Residue-level edits to a three-helix minibinder against a phosphopantetheine-binding protein

The target is a phosphopantetheine-binding protein from Streptosporangiaceae, possibly one domain of a longer chain. Proteins of this family carry reaction intermediates on a flexible phosphopantetheine arm. The site poses a mixed chemical problem. Phe37, Val40, Val41, Leu43, Met44, Leu59, Met60, Leu61 and Phe64 offer a greasy surface, while Glu47, Asp56 and Asp57 bring negative charge close beside it. A binder must cover the first without stranding the second.

Target sequence: MGDGVREGVIALLRESLQIEPGDDGSQDLSERGITSFQSVVLLMALEERFGITVPDDVLMLENFLTVDRIVTLVESLRDAPGLESPRAHG

The binder is a 69-residue minibinder. Helix 1 leads through a short loop at Ser18 into helix 2, and helix 3 supplies much of the remaining contact surface.

Starting binder sequence: PNLEKDFEEFLESLGRNSSLGIDMKDEFIEKAKSLSEEEAIELGRAYMEVMSEFLGRQFARFLKRKAAQ

Predicted complex (target, then binder):
Amino acid sequence: MGDGVREGVIALLRESLQIEPGDDGSQDLSERGITSFQSVVLLMALEERFGITVPDDVLMLENFLTVDRIVTLVESLRDAPGLESPRAHG
Amino acid sequence: PNLEKDFEEFLESLGRNSSLGIDMKDEFIEKAKSLSEEEAIELGRAYMEVMSEFLGRQFARFLKRKAAQ
């Protein structure tokens, strides 16, 4: 069930954001043109595409800078439904 | 319920945990430096739409977390 996540992430980057992620999932997407605007669009698209809610404490640009990080984040949230944290930082 | 206080608390909590909104604002300001007024207004509308949707989602989640305490 995890095999479709990477394909879905790549499709969102290409189709929704017009970003070519390259063959190496560790490549920095900011070098491929991802902007802060696009990172927020991507966040919301990921949540809708995969039925997840990304916790506040991982809502930072650094976690969306590579396909590998995005895939890891999505998979961890799908594997643990209800990981929506009652913990607020602060 | 005091929504103004809740929203202020939410913005501070979000800003402490995430820089995405601030990064978007800073990016818009930088891009607007080289735009005509018409272009800047159009870009600003696009940024405002995305920011409003993002903040709305995060605020609703903040309120749900607060209510679950």
């Amino acid at each position: 069930m995890g095999d479709g996540v990477r394909e879905g992430v790549i499709a969102l980057l290409r189709e929704s954001l017009q970003i070519e992620p390259g063959d190496d999932g560790s490549q920095d997407l900011s070098e491929r043109g991802i902007t802060s605007f696009q990172s927020v669009v991507l966040l919301m698209a990921l949540e809708e595409r995969f039925g997840i809610t990304v916790p506040d404490d991982v809502l930072m640009l650094e976690n969306f800078l590579t396909v590998d990080r995005i895939v890891t984040l999505v998979e961890s949230l799908r594997d643990a439904p209800g990981l929506e944290s009652p913990r607020a930082h602060g | 319920p005091n929504l103004e206080k809740d929203f202020e608390e939410f913005l501070e909590s979000l800003g402490r945990n995430s820089s995405l909104g601030i990064d978007m604002k800073d990016e818009f300001i930088e891009k607007a430096k080289s735009l005509s007024e018409e272009e800047a207004i159009e870009l600003g509308r696009a940024y405002m739409e995305v920011m409003s949707e993002f903040l709305g989602r995060q605020f609703a989640r903040f309120l749900k977390r607060k209510a679950a305490q």

Structures and binding outcomes in this document are all computed inferences; none is an experimental observation. Each mutant is compared with the parent, the best design so far, and replaces it only if predicted to bind better.

1. The first mutant carries Leu20Ile + Asp23Phe, both on helix 2. Seemingly, its predicted affinity for the target is far lower than the parent's, so the starting design remains the parent. Leu20 sits on the target's Val40, Leu59, Met60 and Leu61, whereas Asp23 only grazes Ser36 and Leu61. The mutant's modelled placement is too uncertain to show new contacts. Ile20 is as greasy as leucine but differently shaped, which may suit this surface less well; the share owed to Phe23 is unknown.

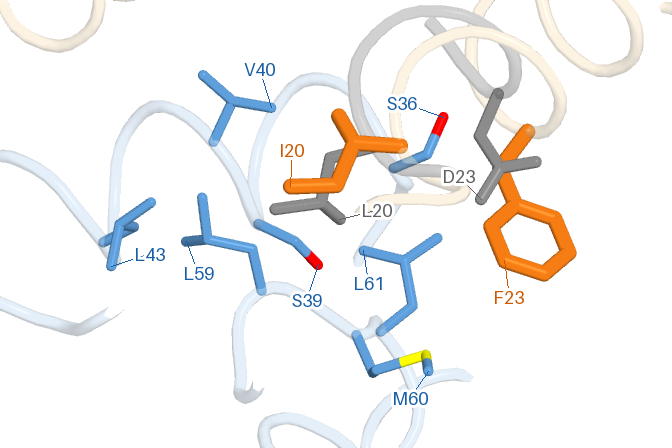
Close-up of Leu20Ile and Asp23Phe, with old side chains gray, new ones orange and target residues including Val40, Leu59, Met60 and Leu61 blue. The close-ups each come from a single predicted structure, whose polar contacts are dashed; the text goes by what most predictions agree on, which may be fewer bonds.

2. The next mutant combines Leu20Phe on helix 2 with Val50Leu + Gly56Ala on helix 3. Judged against the parent, its hold on the target is predicted to be looser, and the parent is kept. Leu20 covers Val40, Leu59, Met60 and Leu61; Val50 covers Phe37, Val40 and Val41; Gly56 has no lasting target contact. No trustworthy pose emerges for the mutant, so the contacts cannot say which of the three edits is costly.

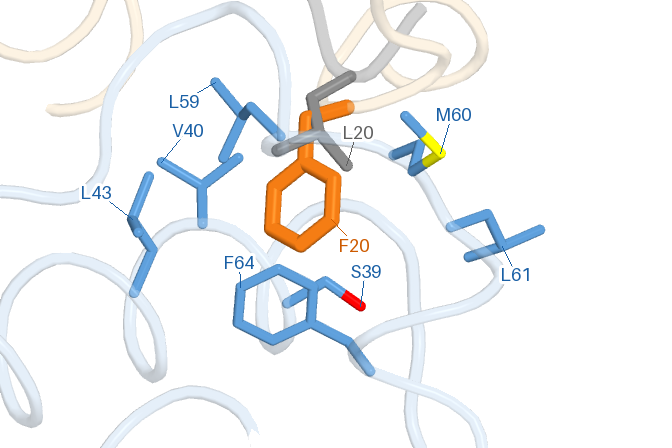
Close-up of Leu20Phe near the target's Val40, Leu43, Leu59, Met60 and Phe64.

3. This mutant carries Lys31Glu on helix 2 + Arg61Met on helix 3. Against the target, it is predicted to perform far worse than the parent, which stays in place. Lys31 makes only slight contact with Thr35, but Arg61 forms a salt bridge with the target's Glu47 and lies against Thr53. The mutant's pose is unresolved. Methionine has no charge with which to answer Glu47, a likely part of the loss, though Glu31 also makes the binder more negative.

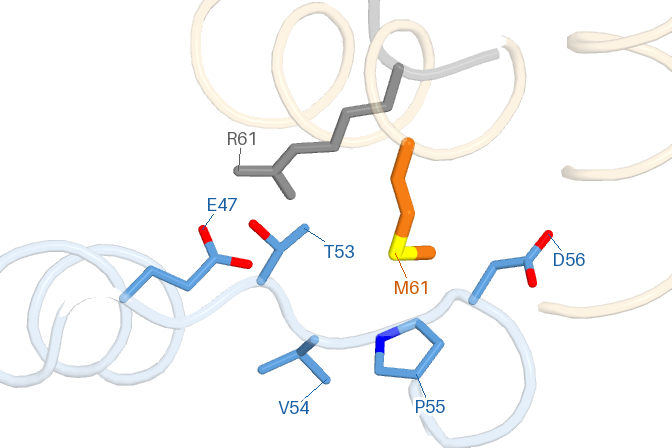
Close-up of Arg61Met near the target's Glu47, Thr53, Val54, Pro55 and Asp56.

4. Here the edits are Ser13Lys on helix 1 + Arg61His on helix 3. Seemingly, the mutant's affinity is lower than the parent's by prediction, and the parent is unchanged. Ser13 has no steady partner, while Lys13 gains a salt bridge with Asp56. His61 still touches Thr53 but loses the salt bridge of Arg61 with Glu47. Gln58 picks up a hydrogen bond to the backbone of Val54 and contact with Leu59. Losing the charge pair at Glu47 may outweigh these gains.

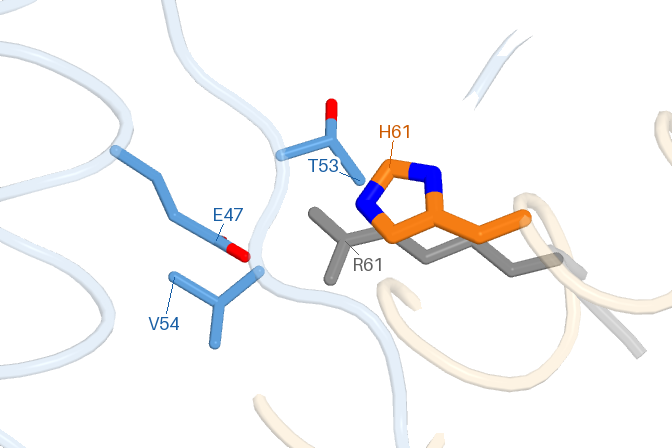
Close-up of Arg61His near the target's Glu47, Thr53 and Val54.

5. This mutant joins Met24Leu on helix 2 with Gln58Tyr on helix 3. Judged against the parent, its hold on the target is predicted to be firmer, and it becomes the new parent. Leu24 keeps Ser36 and Phe37 but gives up Val40. Gln58 has a hydrogen bond to Asp56; Tyr58 instead lies on Leu43, Asp56 and Leu59 and hydrogen-bonds to Glu47 and to the backbone of Val54. A tyrosine can offer both an aromatic face and a polar hydroxyl, which plausibly suits this mixed patch, although the two edits are not separated.

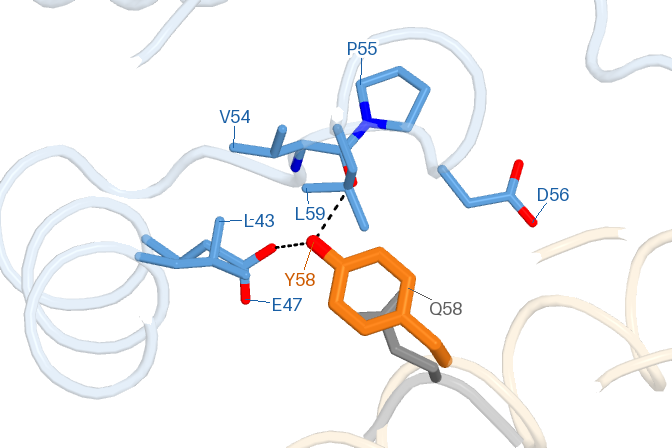
Close-up of Gln58Tyr near the target's Leu43, Glu47, Val54, Asp56 and Leu59.

6. The edits are Asn17Lys on helix 1 and Ala46Ile + Phe54Leu on helix 3. Against the target, the mutant is predicted to perform worse than the parent, which is retained. Lys17 keeps the contacts of Asn17 with Asp56 and Asp57 and adds a salt bridge to Asp56. Ile46, however, loses Ala46's contact with Phe37, and Leu54 keeps Val40 while losing Leu43 and Leu59. The reduced greasy contact may explain the result, but no single edit can be blamed.

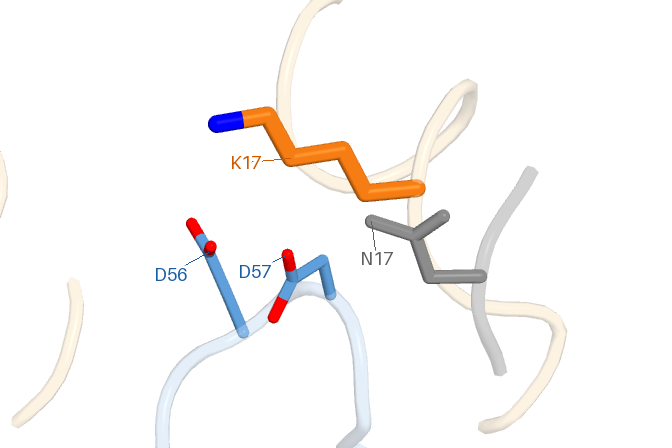
Close-up of Asn17Lys near the target's Asp56 and Asp57.

7. This mutant has Leu24Ile on helix 2 and Val50Ile + Arg57Lys on helix 3. Seemingly, its predicted affinity is far lower than the parent's, and the parent stands. Ile24 retains Ser36 and Phe37. Ile50 holds only Phe37, where Val50 also reaches Val40 and Val41. Lys57 keeps a salt bridge with Glu47 but drops the one with Glu48 and the contact with Met44. Glu27 also exchanges its side-chain hydrogen bond to Ser36 for one to Thr35. Thinner cover over the greasy surface is a reasonable explanation for the combined loss.

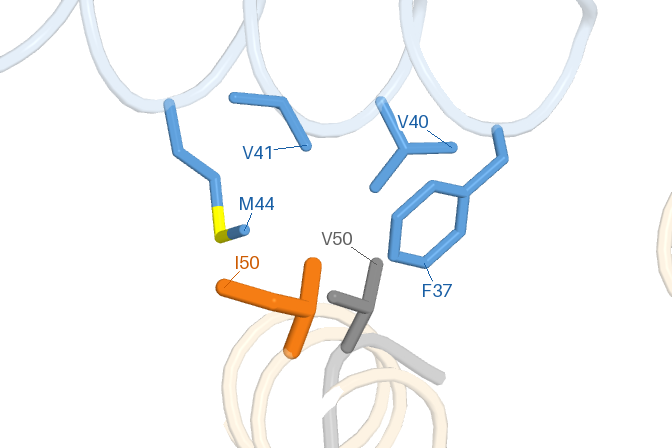
Close-up of Val50Ile near the target's Phe37, Val40, Val41 and Met44.

8. The edits are Ser18Phe in the loop, Asp23Leu on helix 2 and Arg65Lys on helix 3. Judged against the parent, the mutant's hold on the target is predicted to be much looser; the parent remains. Ser18 touches Leu59 and hydrogen-bonds to its backbone. Phe18 reaches Val40 as well as Leu59, but its side chain cannot form that hydrogen bond, a probable cost. Leu23 makes only faint contact with Ser36 and Leu61, and Lys65 preserves the salt bridge with Asp56. Elsewhere, Glu27 loses its bond to the backbone of Phe37.

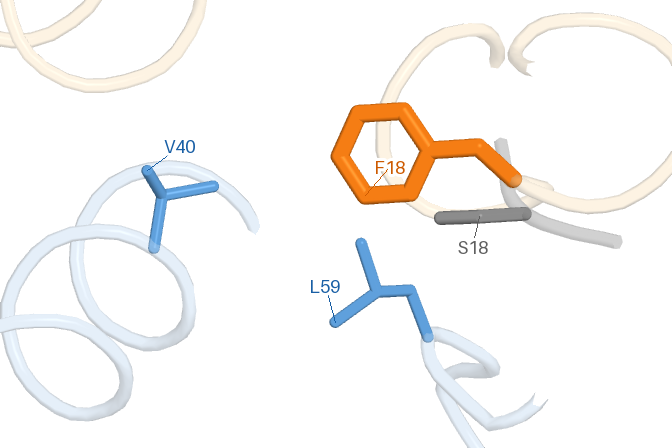
Close-up of Ser18Phe near the target's Val40 and Leu59.

9. This mutant carries Asn17Lys on helix 1 and Ala46Ile + Tyr58His on helix 3. Against the target, it is predicted to perform far worse than the parent, which is kept. In the parent, Asn17 rests on Asp56 and Asp57, Ala46 on Phe37, and Tyr58 on Leu43, Asp56 and Leu59, with hydrogen bonds to Glu47 and the backbone of Val54. The mutant's own contacts cannot be read with confidence. Histidine is smaller than tyrosine and lacks its hydroxyl, so it may fill this role poorly, but the other edits share the doubt.

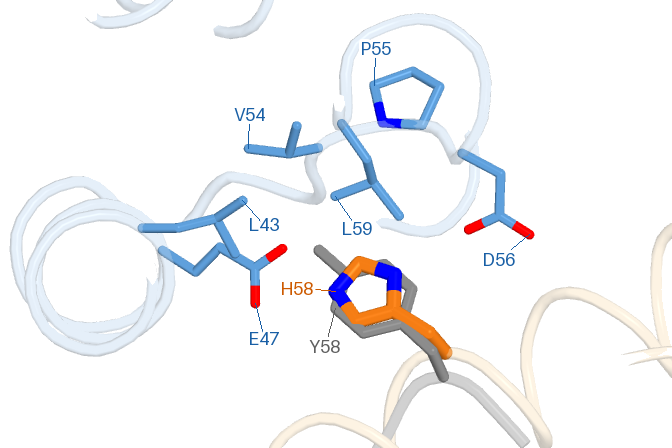
Close-up of Tyr58His near the target's Leu43, Glu47, Val54, Asp56 and Leu59.

10. The edits are Leu20Phe on helix 2 + Val50Leu on helix 3. Seemingly, the mutant's affinity is higher than the parent's by prediction, so it becomes the parent. Leu20 by now makes only light contact with Val40 and Leu43, whereas Phe20 covers Val40, Leu59, Met60 and Phe64. Leu50 keeps Phe37, Val40 and Val41 and adds Met44. Larger greasy side chains probably cover more of this surface. The same pair appears in mutant 2 with Gly56Ala and an earlier parent, so the background or that third edit may matter.

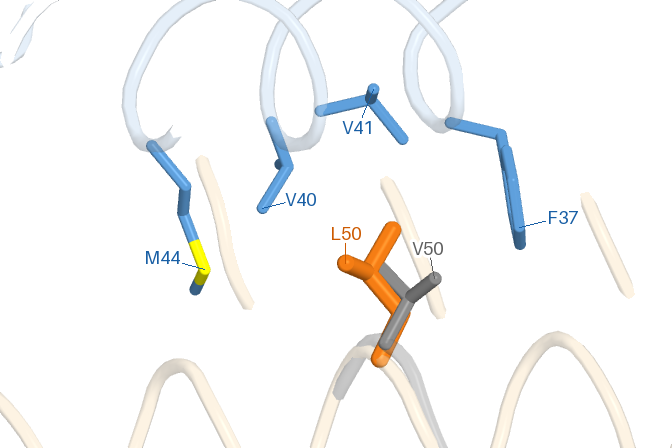
Close-up of Val50Leu near the target's Phe37, Val40, Val41 and Met44.

11. This mutant carries Asn17Lys on helix 1 + Met51Ala on helix 3. Judged against the parent, its hold on the target is predicted to be looser, and the parent carries on. Asn17 hydrogen-bonds to Asp56 and touches Asp56 and Asp57; Lys17 keeps both contacts and replaces the hydrogen bond with a salt bridge. Neither Met51 nor Ala51 has a steady target contact. The contacts do not explain the loss.

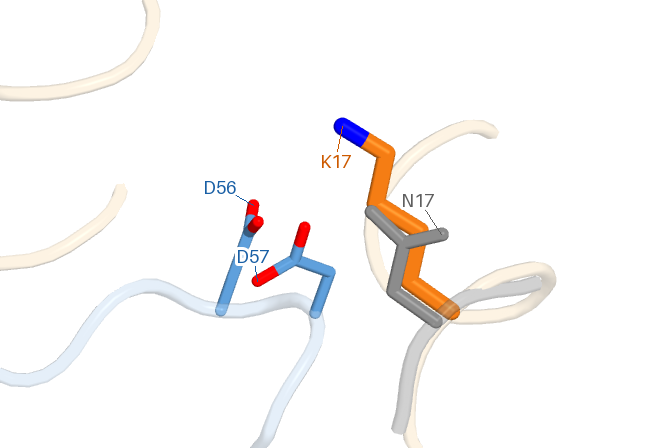
Close-up of Asn17Lys near the target's Asp56 and Asp57.

12. Here Asp6Ala + Asn17Lys both fall on helix 1. Against the target, the mutant is predicted to perform far worse than the parent, which is unchanged. Residue 6 has no steady target contact before or after. Lys17 leaves Asp56, hydrogen-bonds to the backbone of Asp57 and touches Asp57 and Met60. Around it, Ser18 loses contact with Leu59, Phe20 with Met60 and Leu24 with Val40, while Leu14 gains Leu59 and Arg61 gains a hydrogen bond to the backbone of Val54. The weakened greasy contacts may matter most.

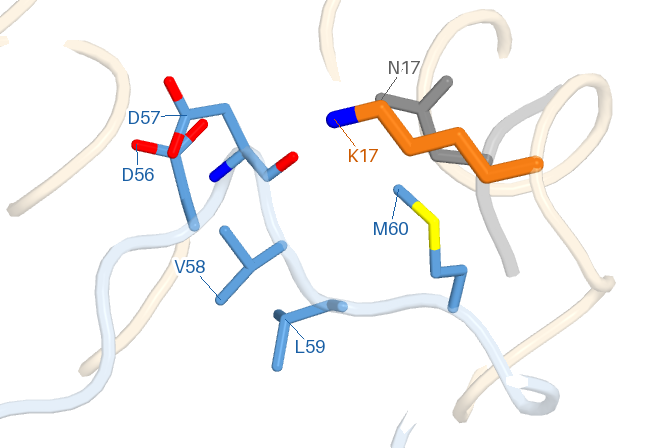
Close-up of Asn17Lys, with the old binder laid onto the new pose, near the target's Asp56, Asp57, Leu59 and Met60.

13. The edits are Phe20Leu on helix 2 + Phe54Glu on helix 3. Seemingly, the mutant's predicted affinity is far lower than the parent's, and the parent is retained. Phe20 covers Val40, Leu59, Met60 and Phe64; Phe54 covers Val40, Leu43, Met44 and Leu59. The mutant has no dependable modelled pose. A charged glutamate is likely a poor match for the greasy residues around position 54, though Leu20 may contribute too.

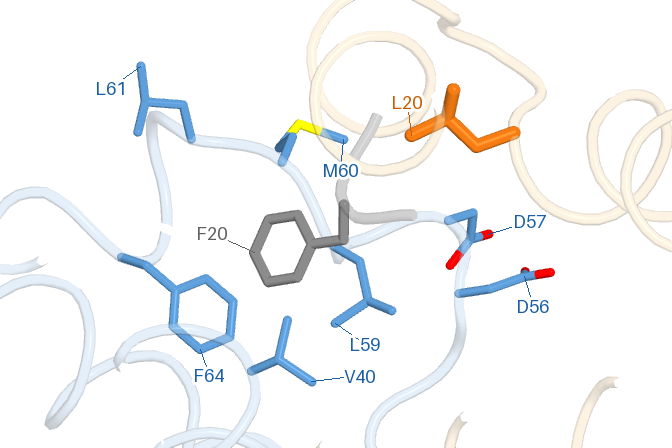
Close-up of Phe20Leu, with the variant laid onto the earlier design's pose, near the target's Val40, Leu59, Met60 and Phe64.

14. This mutant joins Leu14Arg on helix 1 with Asp23Tyr + Glu27Tyr on helix 2. Judged against the parent, its hold on the target is predicted to be much looser, and the parent stays. Leu14 touches Asp56, and Asp23 brushes Ser36. Glu27 does more: it contacts Thr35 and Ser36, and hydrogen-bonds to Ser36 and to the backbones of Ser36 and Phe37. The mutant's placement is unreliable. Tyrosine lacks glutamate's charged carboxylate and is bulkier, so it may not reproduce this polar network.

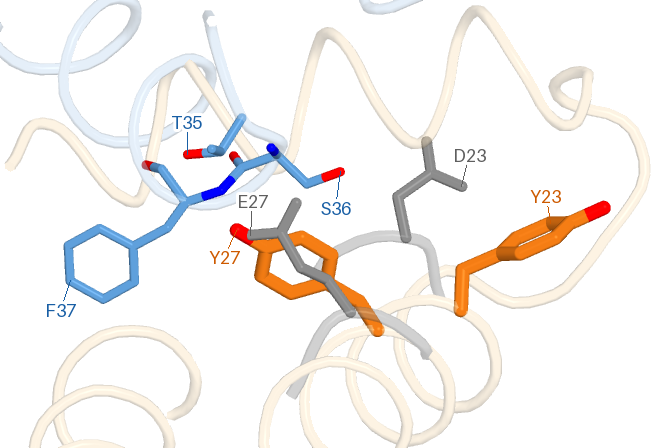
Close-up of Glu27Tyr and Asp23Tyr, with the variant laid onto the earlier design's pose, near the target's Thr35, Ser36 and Phe37.

15. The edits are Asp23Gln + Glu27Asp, both on helix 2. Against the target, the mutant is predicted to perform far worse than the parent, which remains. Gln23 gains firmer contact with Ser36 and Leu61. Asp27 keeps a hydrogen bond to Ser36 but loses those to the backbones of Ser36 and Phe37, along with its contacts on Thr35 and Ser36. Aspartate has the same charge on a shorter side chain, so reach is the likely shortfall.

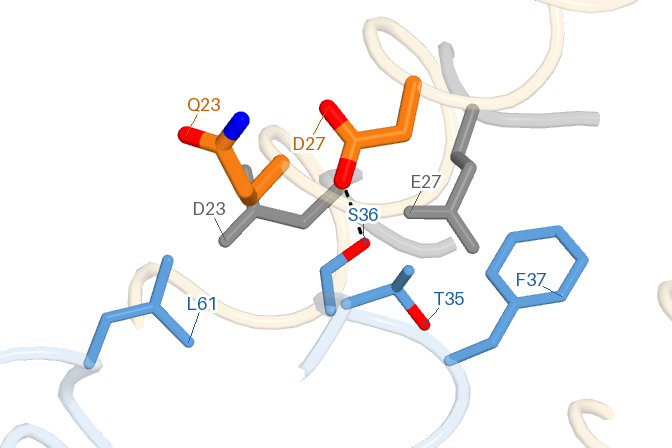
Close-up of Glu27Asp and Asp23Gln near the target's Thr35, Ser36, Phe37 and Leu61.

16. This mutant carries Asn17Glu on helix 1, Phe20Trp on helix 2 and Ala46Ile on helix 3. Seemingly, its predicted affinity is far lower than the parent's, so the parent holds its place. Asn17 hydrogen-bonds to Asp56 and touches Asp57, Phe20 covers Val40, Leu59, Met60 and Phe64, and Ala46 meets Phe37. No confident arrangement replaces these contacts. Glu17 would place negative charge near two aspartates, a probable penalty; the effects of Trp20 and Ile46 cannot be told apart from it.

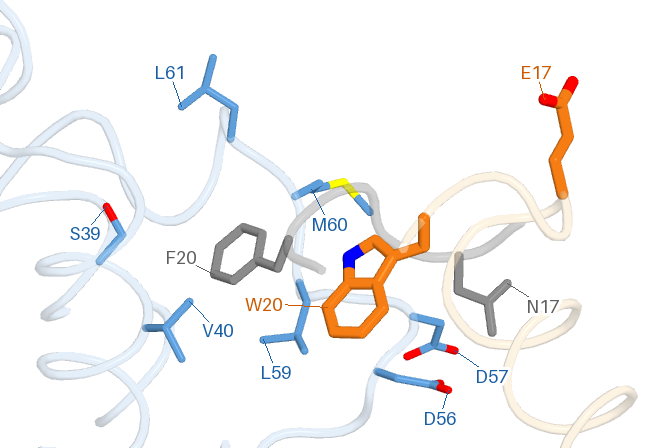
Close-up of Phe20Trp and Asn17Glu, with the variant laid onto the earlier design's pose, near the target's Val40, Asp56, Asp57, Leu59 and Met60.

17. The edits are Leu14Phe on helix 1 and Met48Gly + Phe54Leu on helix 3. Judged against the parent, the mutant's hold on the target is predicted to be firmer, and it becomes the parent. Phe14 keeps Asp56 and adds Leu59. Leu54 retains Val40 and Met44 but releases Leu43 and Leu59, while Phe20 gains Leu43 and Leu61. Residue 48 has no steady target contact in either form, and Arg57 loses its salt bridge with Glu48. The greasy contacts appear to be redistributed favorably, but the edits are not isolated.

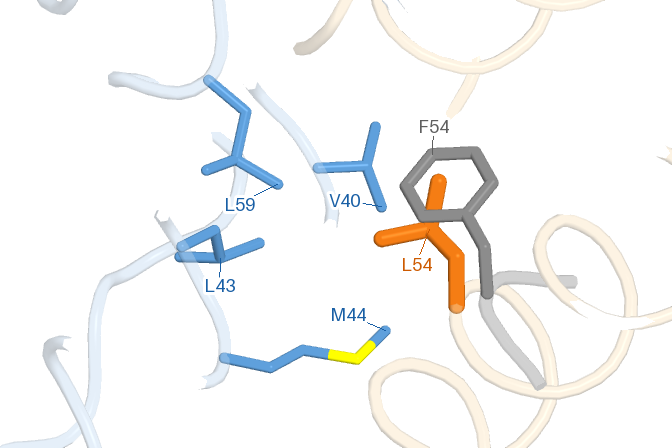
Close-up of Phe54Leu near the target's Val40, Leu43, Met44 and Leu59.

18. This mutant has Tyr47Leu + Tyr58Phe, both on helix 3. Against the target, it is predicted to perform far worse than the parent, which is kept. Tyr47 lies on Phe37. Tyr58 contacts Leu43, Asp56 and Leu59 and hydrogen-bonds to Glu47 and to the backbone of Val54. The mutant's pose is not settled. Phenylalanine keeps the aromatic ring but has no hydroxyl for hydrogen bonding, a likely part of the loss, with Leu47 an unseparated second factor.

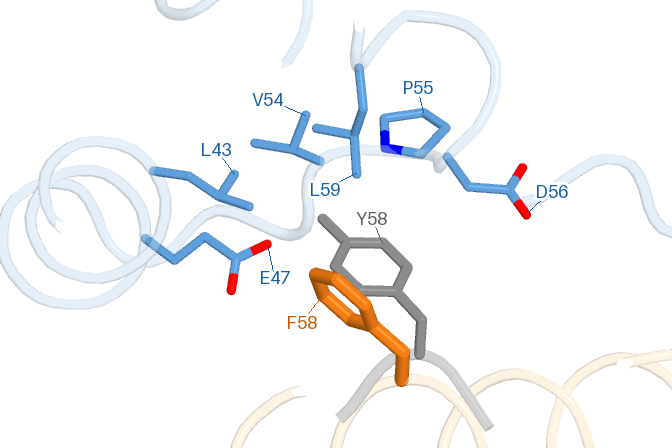
Close-up of Tyr58Phe, with the variant laid onto the earlier design's pose, near the target's Leu43, Glu47, Val54, Asp56 and Leu59.

19. The edits are Asn17Lys on helix 1 + Gly21Ile on helix 2. Seemingly, the mutant's predicted affinity is far lower than the parent's, and the parent is unchanged. Asn17 hydrogen-bonds to Asp56 and contacts Asp56 and Asp57, while Gly21 has no steady target contact. The mutant's contacts remain unclear. Isoleucine is much bulkier than glycine and may disturb the local fit, but Lys17 is present as well.

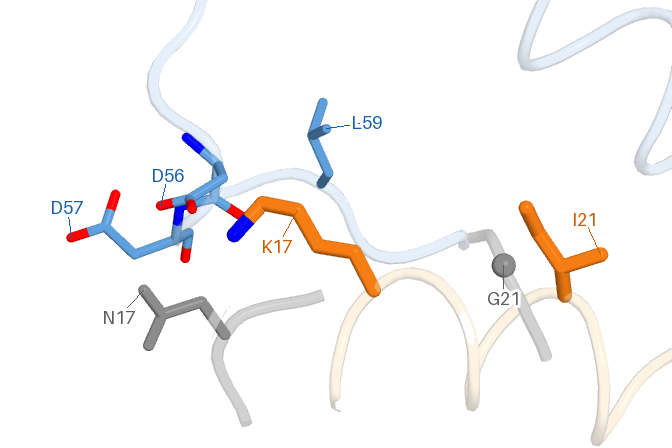
Close-up of Asn17Lys and Gly21Ile, with the variant laid onto the earlier design's pose, near the target's Asp56, Asp57 and Leu59.

The best design overall is therefore mutant 17, predicted to bind far better than the starting design. It combines Leu14Phe, Leu20Phe, Met24Leu, Met48Gly, Val50Leu, Phe54Leu and Gln58Tyr, and its interface is modelled with confidence.

Final binder sequence: PNLEKDFEEFLESFGRNSSFGIDLKDEFIEKAKSLSEEEAIELGRAYGELMSELLGRYFARFLKRKAAQ

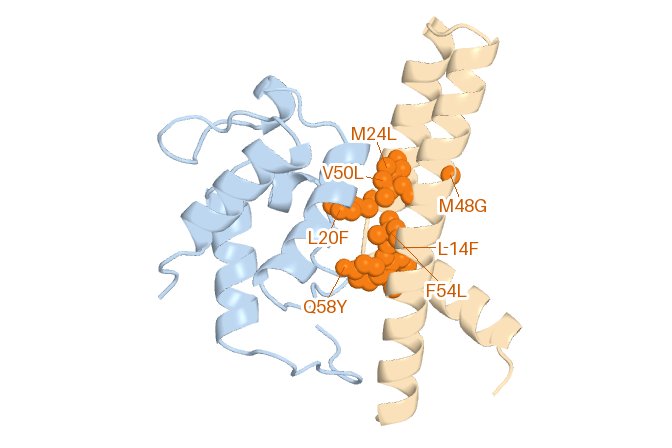
The whole final complex, with the target pale blue, the binder pale orange and side chains that differ from the start shown as orange spheres.

What the predictions favor is a greasy core with a few well-placed polar contacts. Positions 20, 24, 50 and 54 carry much of the core, against the target's Phe37, Val40, Met44, Leu59 and their neighbors. Phenylalanine at 20 and leucine at 24, 50 and 54 form the favored set, with Phe14 extending it over Leu59. These choices depend on context: Phe20 with Leu50, and separately Leu54, also appear in mutants that are predicted to be worse. Isoleucine at 20, 24 or 50 and glutamate at 54 occur only in losing combinations.

Around that core, position 58 favors tyrosine, which pairs an aromatic ring with hydrogen bonds to Glu47 and the Val54 backbone; histidine and phenylalanine there accompany large predicted losses. Arginine at 61 answers Glu47, and glutamate at 27 serves Ser36 and the Phe37 backbone. Ser18 bonds to the Leu59 backbone, and Tyr47 covers Phe37. Every replacement tried at these four positions belongs to a mutant predicted to be worse, though never as a lone edit.

The acidic residues call for restraint. Lys17 can form a salt bridge with Asp56, yet every mutant carrying it is predicted to be worse, always alongside other edits. Asparagine at 17 is the safer choice, as are the small alanine at 46 and glycine at 21. The predictions caution against adding charge or bulk merely because a partner or a gap seems available; an edit should also preserve the greasy cover and the existing hydrogen bonds.